Student: The target is Defective in cullin neddylation protein from Torulaspora globosa, possibly just one domain, and the binder is an antibody Fv.

Target sequence: MEVTYPEELLALYDRYANKELDRIDIDGLIRLIRDLEYKLEDLVTISLAKIMHCSKLAEGISKDTFLSTWYMQGCSTIAQMRHVLEDLDIRLQTDLDYLAEIYKYAFDLAVDSNTRNLDLDTAIEYWRLFFQPQYSVHVDEKLMSSWLRFLRESGKQNVTRDTWQMLLEFFKRFPSLEAVKENYNEEDAWPYIIDEFYEYLQVESLI

Starting Fv: VH: QVQLQQPGAELVKPGASVKLSCKASGYTFTDYYIHWVKQRPGHGLEWIGEINPKDGITNYNEKIQKKATLTADKSSSTAFMQLSSLTSEDSAVYYCARETSGNALDVWGAGTTVTVSS VL: DILLTQSPAILSVSPGERVSFSCRASQSVFLLLHWYQQRTNGSPRLLIKYASVRVSGIPSRFSGSGSGTDFTLSINSVESEDIANYYCQQDNSRPLTFGSGTKLEIK

Computed backbone of the complex, before any changes:
């Protein structure tokens, strides 16, 4: 064998692997998250999926990917893996570029390969996770609720990649209704839906 | 072949207790949680609780009156649910089910029909 | 507790028709939503796990979709053996909860 993995790490793989497929499927991923003492609603679980190179939750993780990932992190136990996630969670709170990286990845993880758009309800759930006060980009609740109300009232069913990525840039520059009122310039290069949202805020006397 | 075997029926008197069994076969009993689910006619499915057979740790539905005590016997690969102080509202079909790693219930017993009659 | 609301309560269709079952959660359950079939006098049978993952041995005419709060189970060409009650179930939080069910009938 070119690489000898620790027996403890091999035992963890066996705990999470589907025995028939010899890979970690979505059942195994959920068990791992719960053994790490996290919930699927914890943002850092998206970081976990990314370090394990998960392309789609339904496809899961190959044996080689699981073993090489954790071996390269120096992890052979759940406690060591949890420590890595604690560090990644700190980065989500303190490192704007890291949060942006995970935000971009979340779209790719959740998007339907056929339509290339993200279901609006899924997008709303992720936005509520990403833009919480404890993370690197935090958005005033009045602004967030206005955005969500705007989308639902407009009848949108899906979110494009461009809208997804530009919304992060919008919230970084305008984290509040006051910031939008004072600094938004319609001549800047925003997607049309962002200009429509600005007009919505004016019509509703929110700015 | 993964199976959970339950007795078909139990007839009991009001105020009594009954102990329902769920015998597992075809897999490693201690690797999977066992859940118990109640179904009254016209009321759908109601989760009662779960037990980890490896260590006996339980979790119960706190939103309903606690009537159940869950236990497991590793040597016989059997999970048990004791129902106490039975009333007519406890007349139902009671299922045991095995979870996958993610709490989907992939194997169900045939259910035990408990009838509480005076 | 997470309330799962299924609609409609009864679906009546002809053989070969496409049918869809709706399940709405009172709060997000992400993808932690499962679908069961229960035939008359039978026990529940897991069909779809994690909103869209068909369980091994389930016919390909069954599919699931959705995330968050709105979920759909579909049968693309109903067969007579599909007459049953269909339940959704969430496992995002305890207690585990089930929807009230949708009964599928054949006209």
């Amino acid at each position: 064998m070119e690489v000898t993995y620790p027996e403890e790490l091999l035992a963890l793989y066996d705990r999470y692997a589907n025995k028939e497929l010899d890979r970690i499927d979505i059942d195994g991923l959920i068990r791992l998250i719960r053994d790490l003492e996290y919930k699927l609603e914890d943002l850092v679980t998206i970081s976990l999926a990314k370090i394990m190179h998960c392309s789609k939750l339904a496809e899961g993780i190959s044996k080689d990917t699981f073993l090489s990932t954790w071996y390269m992190q120096g992890c052979s136990t759940i406690a060591q893996m949890r420590h890595v996630l604690e560090d990644l969670d700190i980065r989500l709170q303190t490192d704007l570029d890291y949060l942006a990286e995970i935000y971009k990845y979340a779209f790719d993880l959740a998007v339907d390969s056929n339509t290339r758009n993200l279901d609006l309800d899924t997008a709303i759930e992720y936005w509520r996770l990403f833009f919480q006060p404890q993370y690197s980009v935090h958005v005033d609740e009045k602004l967030m609720s206005s955005w969500l109300r705007f989308l639902r009232e407009s009848g949108k069913q899906n979110v494009t990649r461009d809208t997804w990525q530009m919304l992060l840039e919008f919230f970084k520059r305008f984290p509040s209704l006051e910031a939008v009122k004072e600094n938004y310039n319609e001549e800047d290069a925003w997607p049309y839906i962002i200009d429509e949202f600005y007009e919505y805020l004016q019509v509703e006397s929110l700015i | 072949q993964v199976q959970l075997q339950q007795p078909g029926a139990e007839l009991v008197k009001p105020g009594a207790s009954v102990k329902l069994s769920c015998k597992a076969s075809g897999y490693t009993f201690t690797d999977y949680y066992i859940h118990w689910v109640k179904q009254r006619p016209g009321h759908g499915l109601e989760w009662i609780g779960e037990i980890n057979p490896k260590d006996g740790i339980t979790n119960y539905n706190e939103k309903i009156q606690k009537k159940a005590t869950l236990t497991a016997d590793k040597s016989s690969s059997t999970a048990f649910m004791q129902l106490s102080s039975l009333t007519s509202e406890d007349s139902a079909v009671y299922y045991c089910a095995r979870e996958t790693s993610g709490n989907a219930l992939d194997v169900w017993g045939a259910g035990t029909t408990v009838t509480v009659s005076s | 507790d997470i309330l799962l609301t299924q609609s409609p309560a009864i679906l009546s269709v002809s053989p070969g028709e496409r049918v869809s079952f709706s399940c709405r959660a009172s709060q997000s359950v992400f993808l932690l939503l499962h679908w069961y079939q229960q035939r008359t006098n039978g026990s529940p049978r897991l069909l779809i796990k994690y909103a869209s993952v068909r369980v091994s041995g389930i016919p390909s005419r069954f599919s699931g979709s959705g995330s968050g709060t709105d979920f759909t189970l579909s049968i693309n060409s109903v067969e007579s053996e599909d007459i049953a009650n269909y339940y959704c179930q969430q496992d995002n939080s305890r207690p585990l909860t089930f929807g009230s069910g949708t009964k599928l009938e054949i006209k």

Where is the site?

Tutor: It is mostly helical. Numbering each chain sequentially, the target offers hydrophobic I26, I30 and L40 amid charged D27, R31, R34, E41 and E125. The structures and binding outcomes we discuss all come from computation, not measurement.

Student: What happens with heavy-chain T to D at position 100 and G to N at 102, plus light-chain Y to V at 50?

Tutor: Predicted affinity falls sharply, and no reliable pose emerges. Heavy-chain T100 and light-chain Y50 originally hydrogen-bond to target D27, while the heavy-chain G102 backbone bonds to target R34. Aspartate may repel D27, and valine lacks tyrosine's ring and hydroxyl, but their effects cannot be separated.

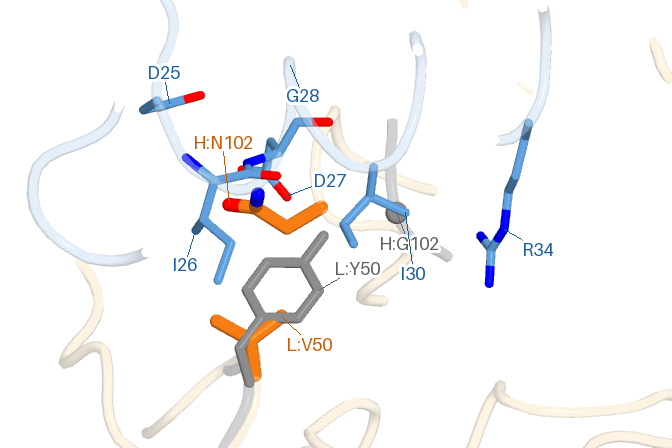
Light-chain Y50V and heavy-chain G102N overlaid on the earlier pose near target D27, I30 and R34, with old side chains gray, new ones orange and target residues blue. Each close-up shows one of several predicted models, with close polar atoms joined by dashes; the text follows the consensus of the predictions, so the two can differ.

Student: And heavy-chain D to G at position 31, with light-chain F to T at 30 and L to Y at 31?

Tutor: Predicted affinity falls steeply, leaving the pose uncertain. In the baseline, heavy-chain D31 bonds through its backbone to target R31, light-chain F30 lies against target E41 and L129, and light-chain L31 meets target L40. Disturbed packing is plausible, though no substitution is isolated.

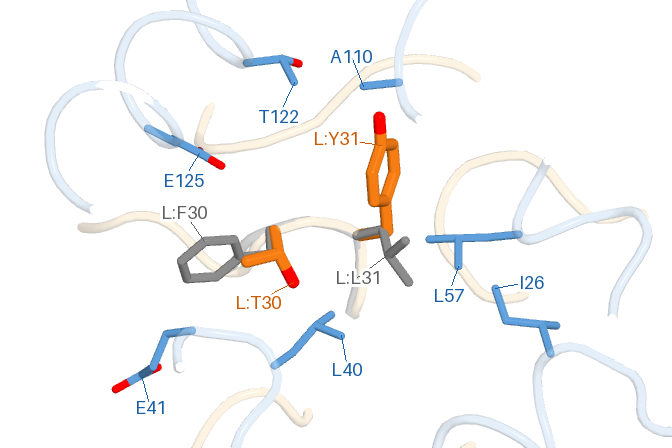
Light-chain F30T and L31Y overlaid on the earlier pose near target L40, E41 and E125.

Student: What about light-chain L to A at position 31 alone?

Tutor: That brings a large fall in predicted affinity, without a dependable pose. Alanine is probably too short to replace leucine against target L40.

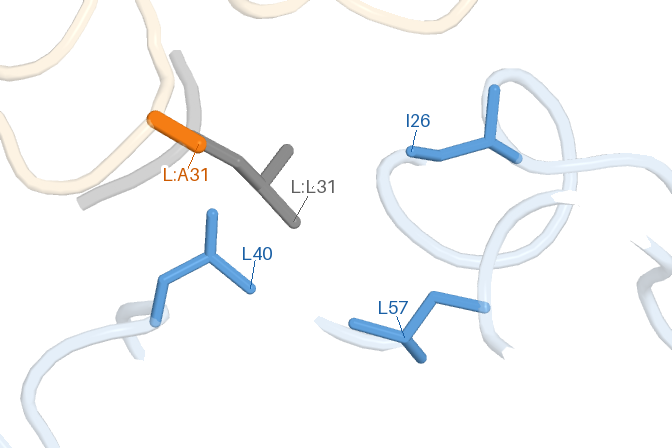
Light-chain L31A near target I26, L40 and L57.

Student: Heavy-chain S to R at position 101?

Tutor: Predicted affinity rises, making this the baseline. In CDR-H3, serine rests against target D27 and R31. Arginine hydrogen-bonds to the target R15 backbone and uses its own backbone to bond to R31, so its reach probably helps.

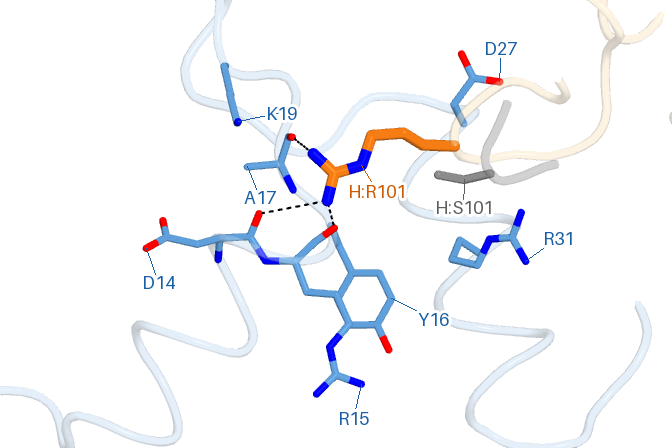
Heavy-chain S101R near target R15, D27 and R31.

Student: Light-chain N to D at position 92?

Tutor: Predicted affinity rises, and the substitution is kept. This CDR-L3 asparagine only grazes target E41, and aspartate puts a like charge nearby, which cannot explain the gain. Elsewhere, light-chain F30 gains packing with target Y126, which may contribute.

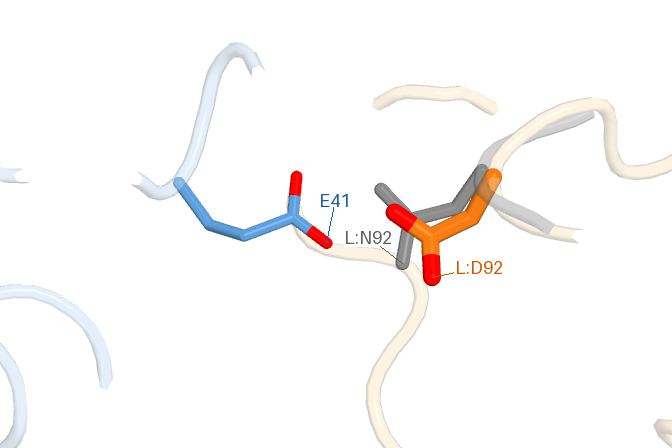
Light-chain N92D beside target E41.

Student: Light-chain R to S at position 54?

Tutor: Predicted affinity is essentially unchanged, so the baseline stays. Neither residue at this CDR-L2 position contacts the target consistently.

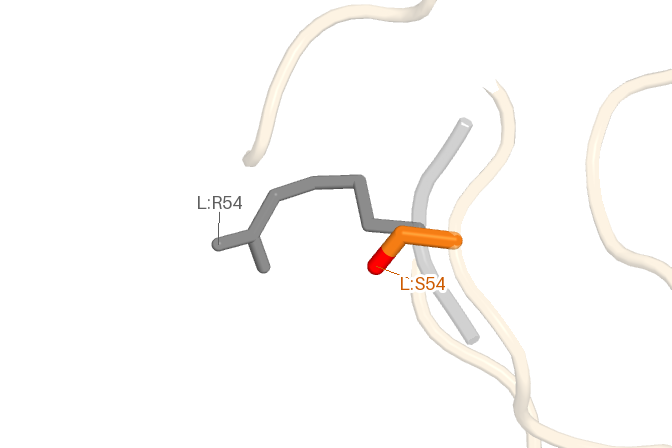
Light-chain R54S, with no target residue close enough to draw.

Student: How about heavy-chain E to D at position 99, with light-chain F to L at 30 and L to A at 32?

Tutor: Predicted affinity falls a long way, with no trustworthy pose. Baseline heavy-chain E99 forms a salt bridge with target R31. Light-chain F30 spans target L40, E41, E125, Y126 and L129, and light-chain L32 also meets L40. Shrinking both hydrophobic residues may leave gaps, though blame cannot be assigned.

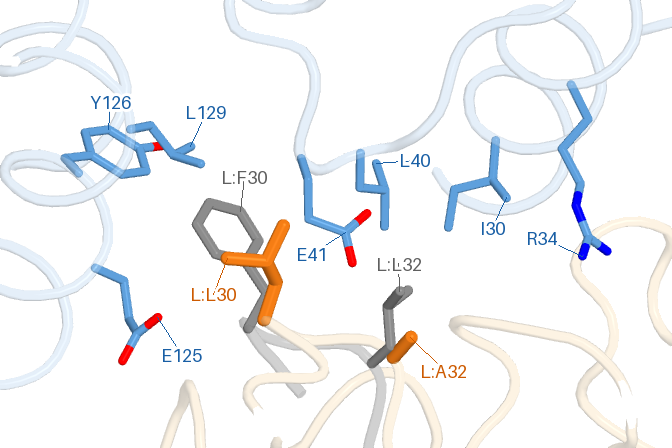
Light-chain F30L and L32A near target L40, E41 and Y126.

Student: Light-chain D to R at position 91?

Tutor: Here predicted affinity falls sharply. Aspartate has no stable contact in this baseline, but arginine brings positive charge near target R34, suggesting repulsion. The heavy-chain E99 salt bridge to target R31 also disappears.

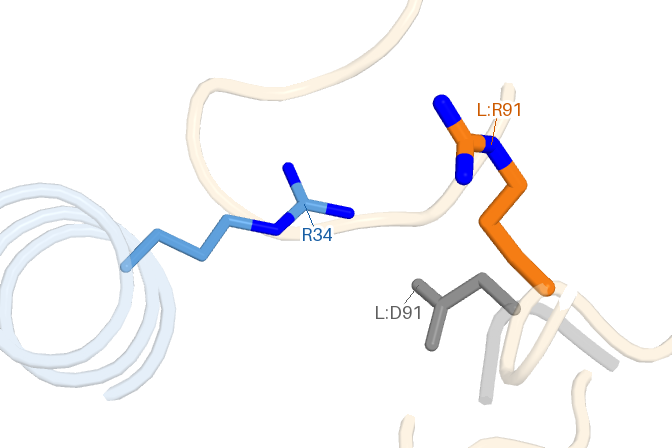
Light-chain D91R beside target R34.

Student: Heavy-chain E to D at position 99 and N to R at 103, with light-chain R to E at 94?

Tutor: Predicted affinity rises, and all three carry forward. Heavy-chain D99 gives up the bridge to target R31. Heavy-chain R103 packs against target R34 despite their like charges, where asparagine only brushed it. Light-chain position 94 goes from no stable contact to just reaching R34. Added packing and a nearby acid may compensate, but no single substitution earns the credit.

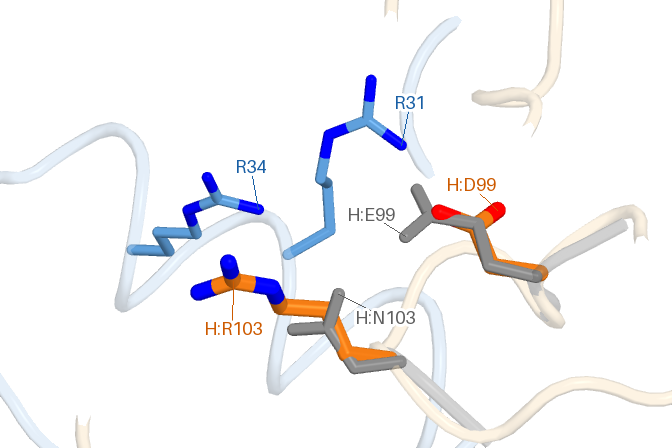
Heavy-chain N103R and E99D near target R31 and R34.

Student: Light-chain L to I at position 31?

Tutor: Predicted affinity holds about level, and leucine stays. It has no persistent contact in this baseline, whereas isoleucine meets target L40. However, heavy-chain E50 loses its salt bridge to target R34, perhaps offsetting that.

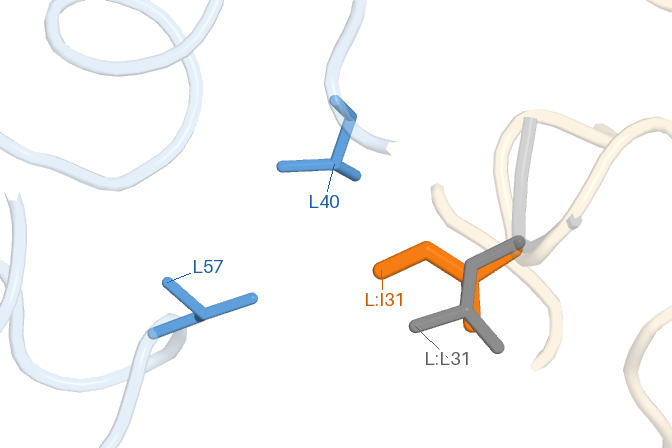
Light-chain L31I near target L40 and L57.

Student: Heavy-chain R to K at position 103, with light-chain F to V at 30 and Y to D at 50?

Tutor: The fall in predicted affinity is large, and the pose is unresolved. The mutant replaces the arginine lying against target R34 and two rings, one over target L40 and Y126, the other over I26 and I30. It may also set aspartate against target D27. Any of these could hurt.

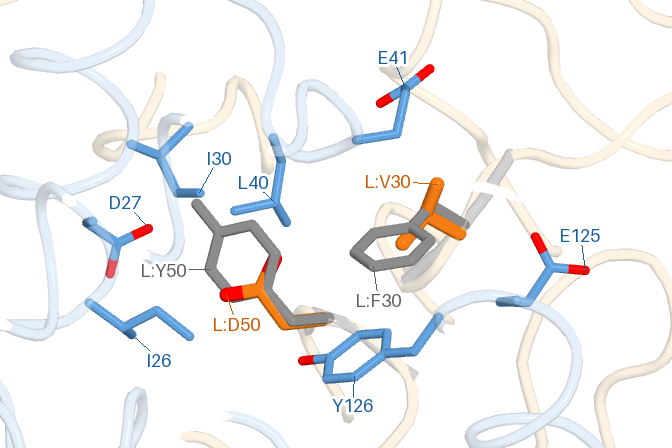
Light-chain F30V and Y50D overlaid on the earlier pose near target D27, L40 and Y126.

Student: Light-chain Y to W at position 50?

Tutor: Predicted affinity falls steeply. Tryptophan still covers target I26 and I30, but loses tyrosine's packing and hydrogen bond with D27. An aromatic ring alone seems insufficient; tyrosine's shape and hydroxyl probably matter.

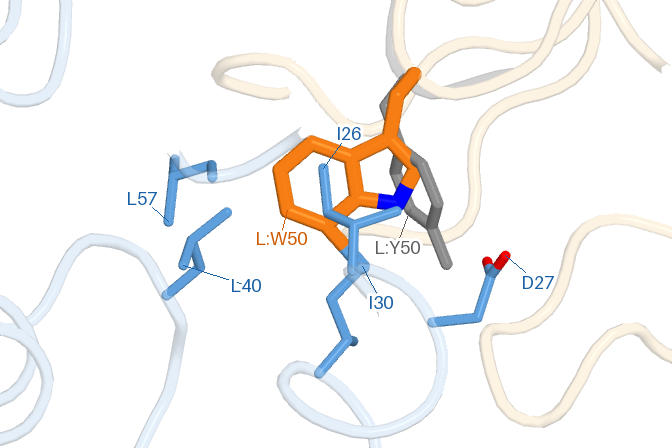
Light-chain Y50W near target I26, D27 and I30.

Student: Heavy-chain Y to F at position 33?

Tutor: Predicted affinity hardly moves, so the baseline stands. Both rings lie against target R31 from CDR-H1, suggesting this hydroxyl is dispensable.

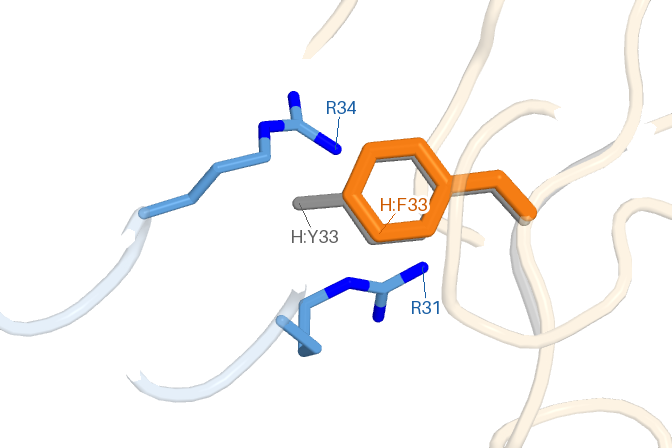
Heavy-chain Y33F near target R31 and R34.

Student: Heavy-chain R to N at position 101, with light-chain S to W at 28 and F to H at 30?

Tutor: Predicted affinity falls sharply, and the pose shifts. Heavy-chain N101 contacts target D27, R31 and R34 but loses arginine's bond to the A17 backbone. Light-chain W28 trades a hydrogen bond with target E125 for packing around D121, while light-chain H30 only skims E125 and Y126. The new contacts apparently cannot replace the old, though the causes are entangled.

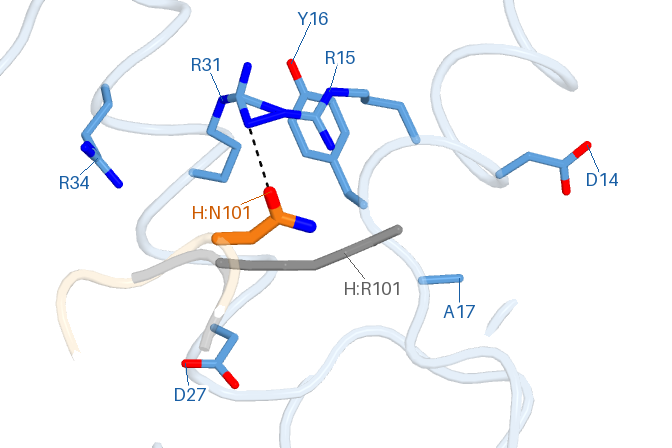
Heavy-chain R101N near target A17, D27, R31 and R34.

Student: Heavy-chain Y to N at position 33, with light-chain L to I at 31 and V to L at 53?

Tutor: Predicted affinity rises, giving a new baseline. Heavy-chain N33 gives up the ring's packing and only grazes target R31 and R34. Light-chain I31 meets target L40, and light-chain L53 packs against target I26 and A58, where valine scarcely reached A58. Better hydrophobic coverage may help, but I31 alone was neutral, and the other two are not separated.

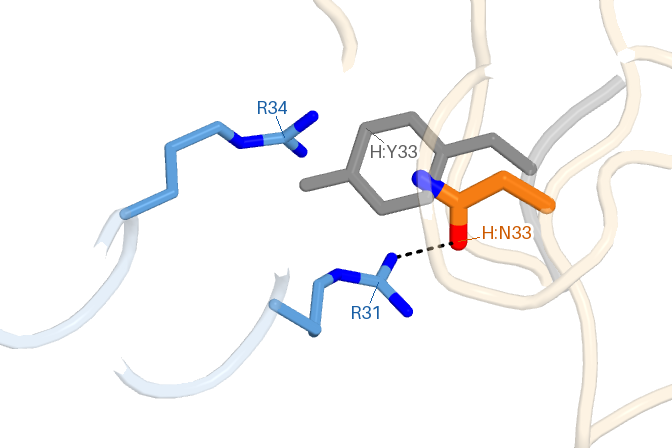
Heavy-chain Y33N near target R31 and R34.

Student: Heavy-chain T to R at position 100?

Tutor: Predicted affinity falls, so threonine stays. Arginine reaches the target A17 backbone and N18 but abandons threonine's hydrogen bond and packing with D27. That close fit seems worth more than the extra reach.

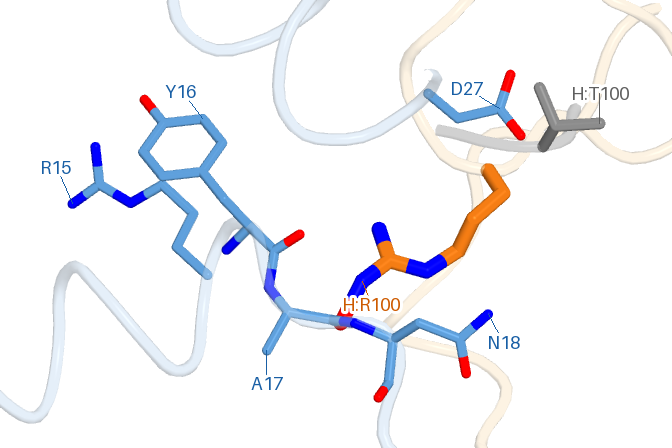
Heavy-chain T100R near target A17, N18 and D27.

Student: Which design is best overall?

Tutor: The one carrying heavy-chain N33, D99, R101 and R103 with light-chain I31, L53, D92 and E94. Its predicted affinity is far above the start's, and its modelled interface is confident.

Final Fv: VH: QVQLQQPGAELVKPGASVKLSCKASGYTFTDYNIHWVKQRPGHGLEWIGEINPKDGITNYNEKIQKKATLTADKSSSTAFMQLSSLTSEDSAVYYCARDTRGRALDVWGAGTTVTVSS VL: DILLTQSPAILSVSPGERVSFSCRASQSVFILLHWYQQRTNGSPRLLIKYASLRVSGIPSRFSGSGSGTDFTLSINSVESEDIANYYCQQDDSEPLTFGSGTKLEIK

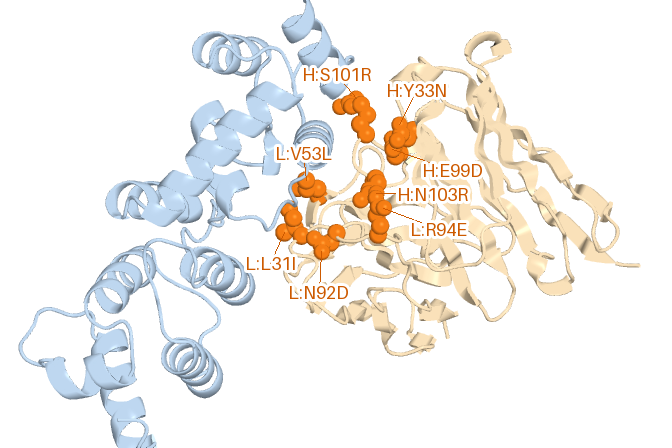
The final complex, with target pale blue, binder pale orange and side chains differing from the start as orange spheres.

Student: So what does this target want from a binder?

Tutor: The predictions favor hydrophobic packing surrounded by well-placed polar partners. Target D27 takes hydrogen bonds from heavy-chain T100 and light-chain Y50, plus a salt bridge from light-chain K49. Target I26 and I30 suit that tyrosine's ring, with light-chain L53 alongside I26. Around target L40, the favored arrangement is light-chain F30, leucine or isoleucine at 31, and L32, although positions 30 and 32 are only changed in combinations.

At the edges, heavy-chain R101 reaches the target Y16 and A17 backbone and D25, and light-chain S28 hydrogen-bonds to target E125. Acids pair with the target's basic residues: heavy-chain D31 with K19, heavy-chain E50 with R34, and light-chain D92 with K39.

The predictions argue against alanine at light-chain 31, tryptophan at light-chain 50, and arginine at light-chain 91 or heavy-chain 100. Charge alone is an incomplete guide, since the best design tolerates heavy-chain R103 beside target R34 and light-chain D92 near target E41.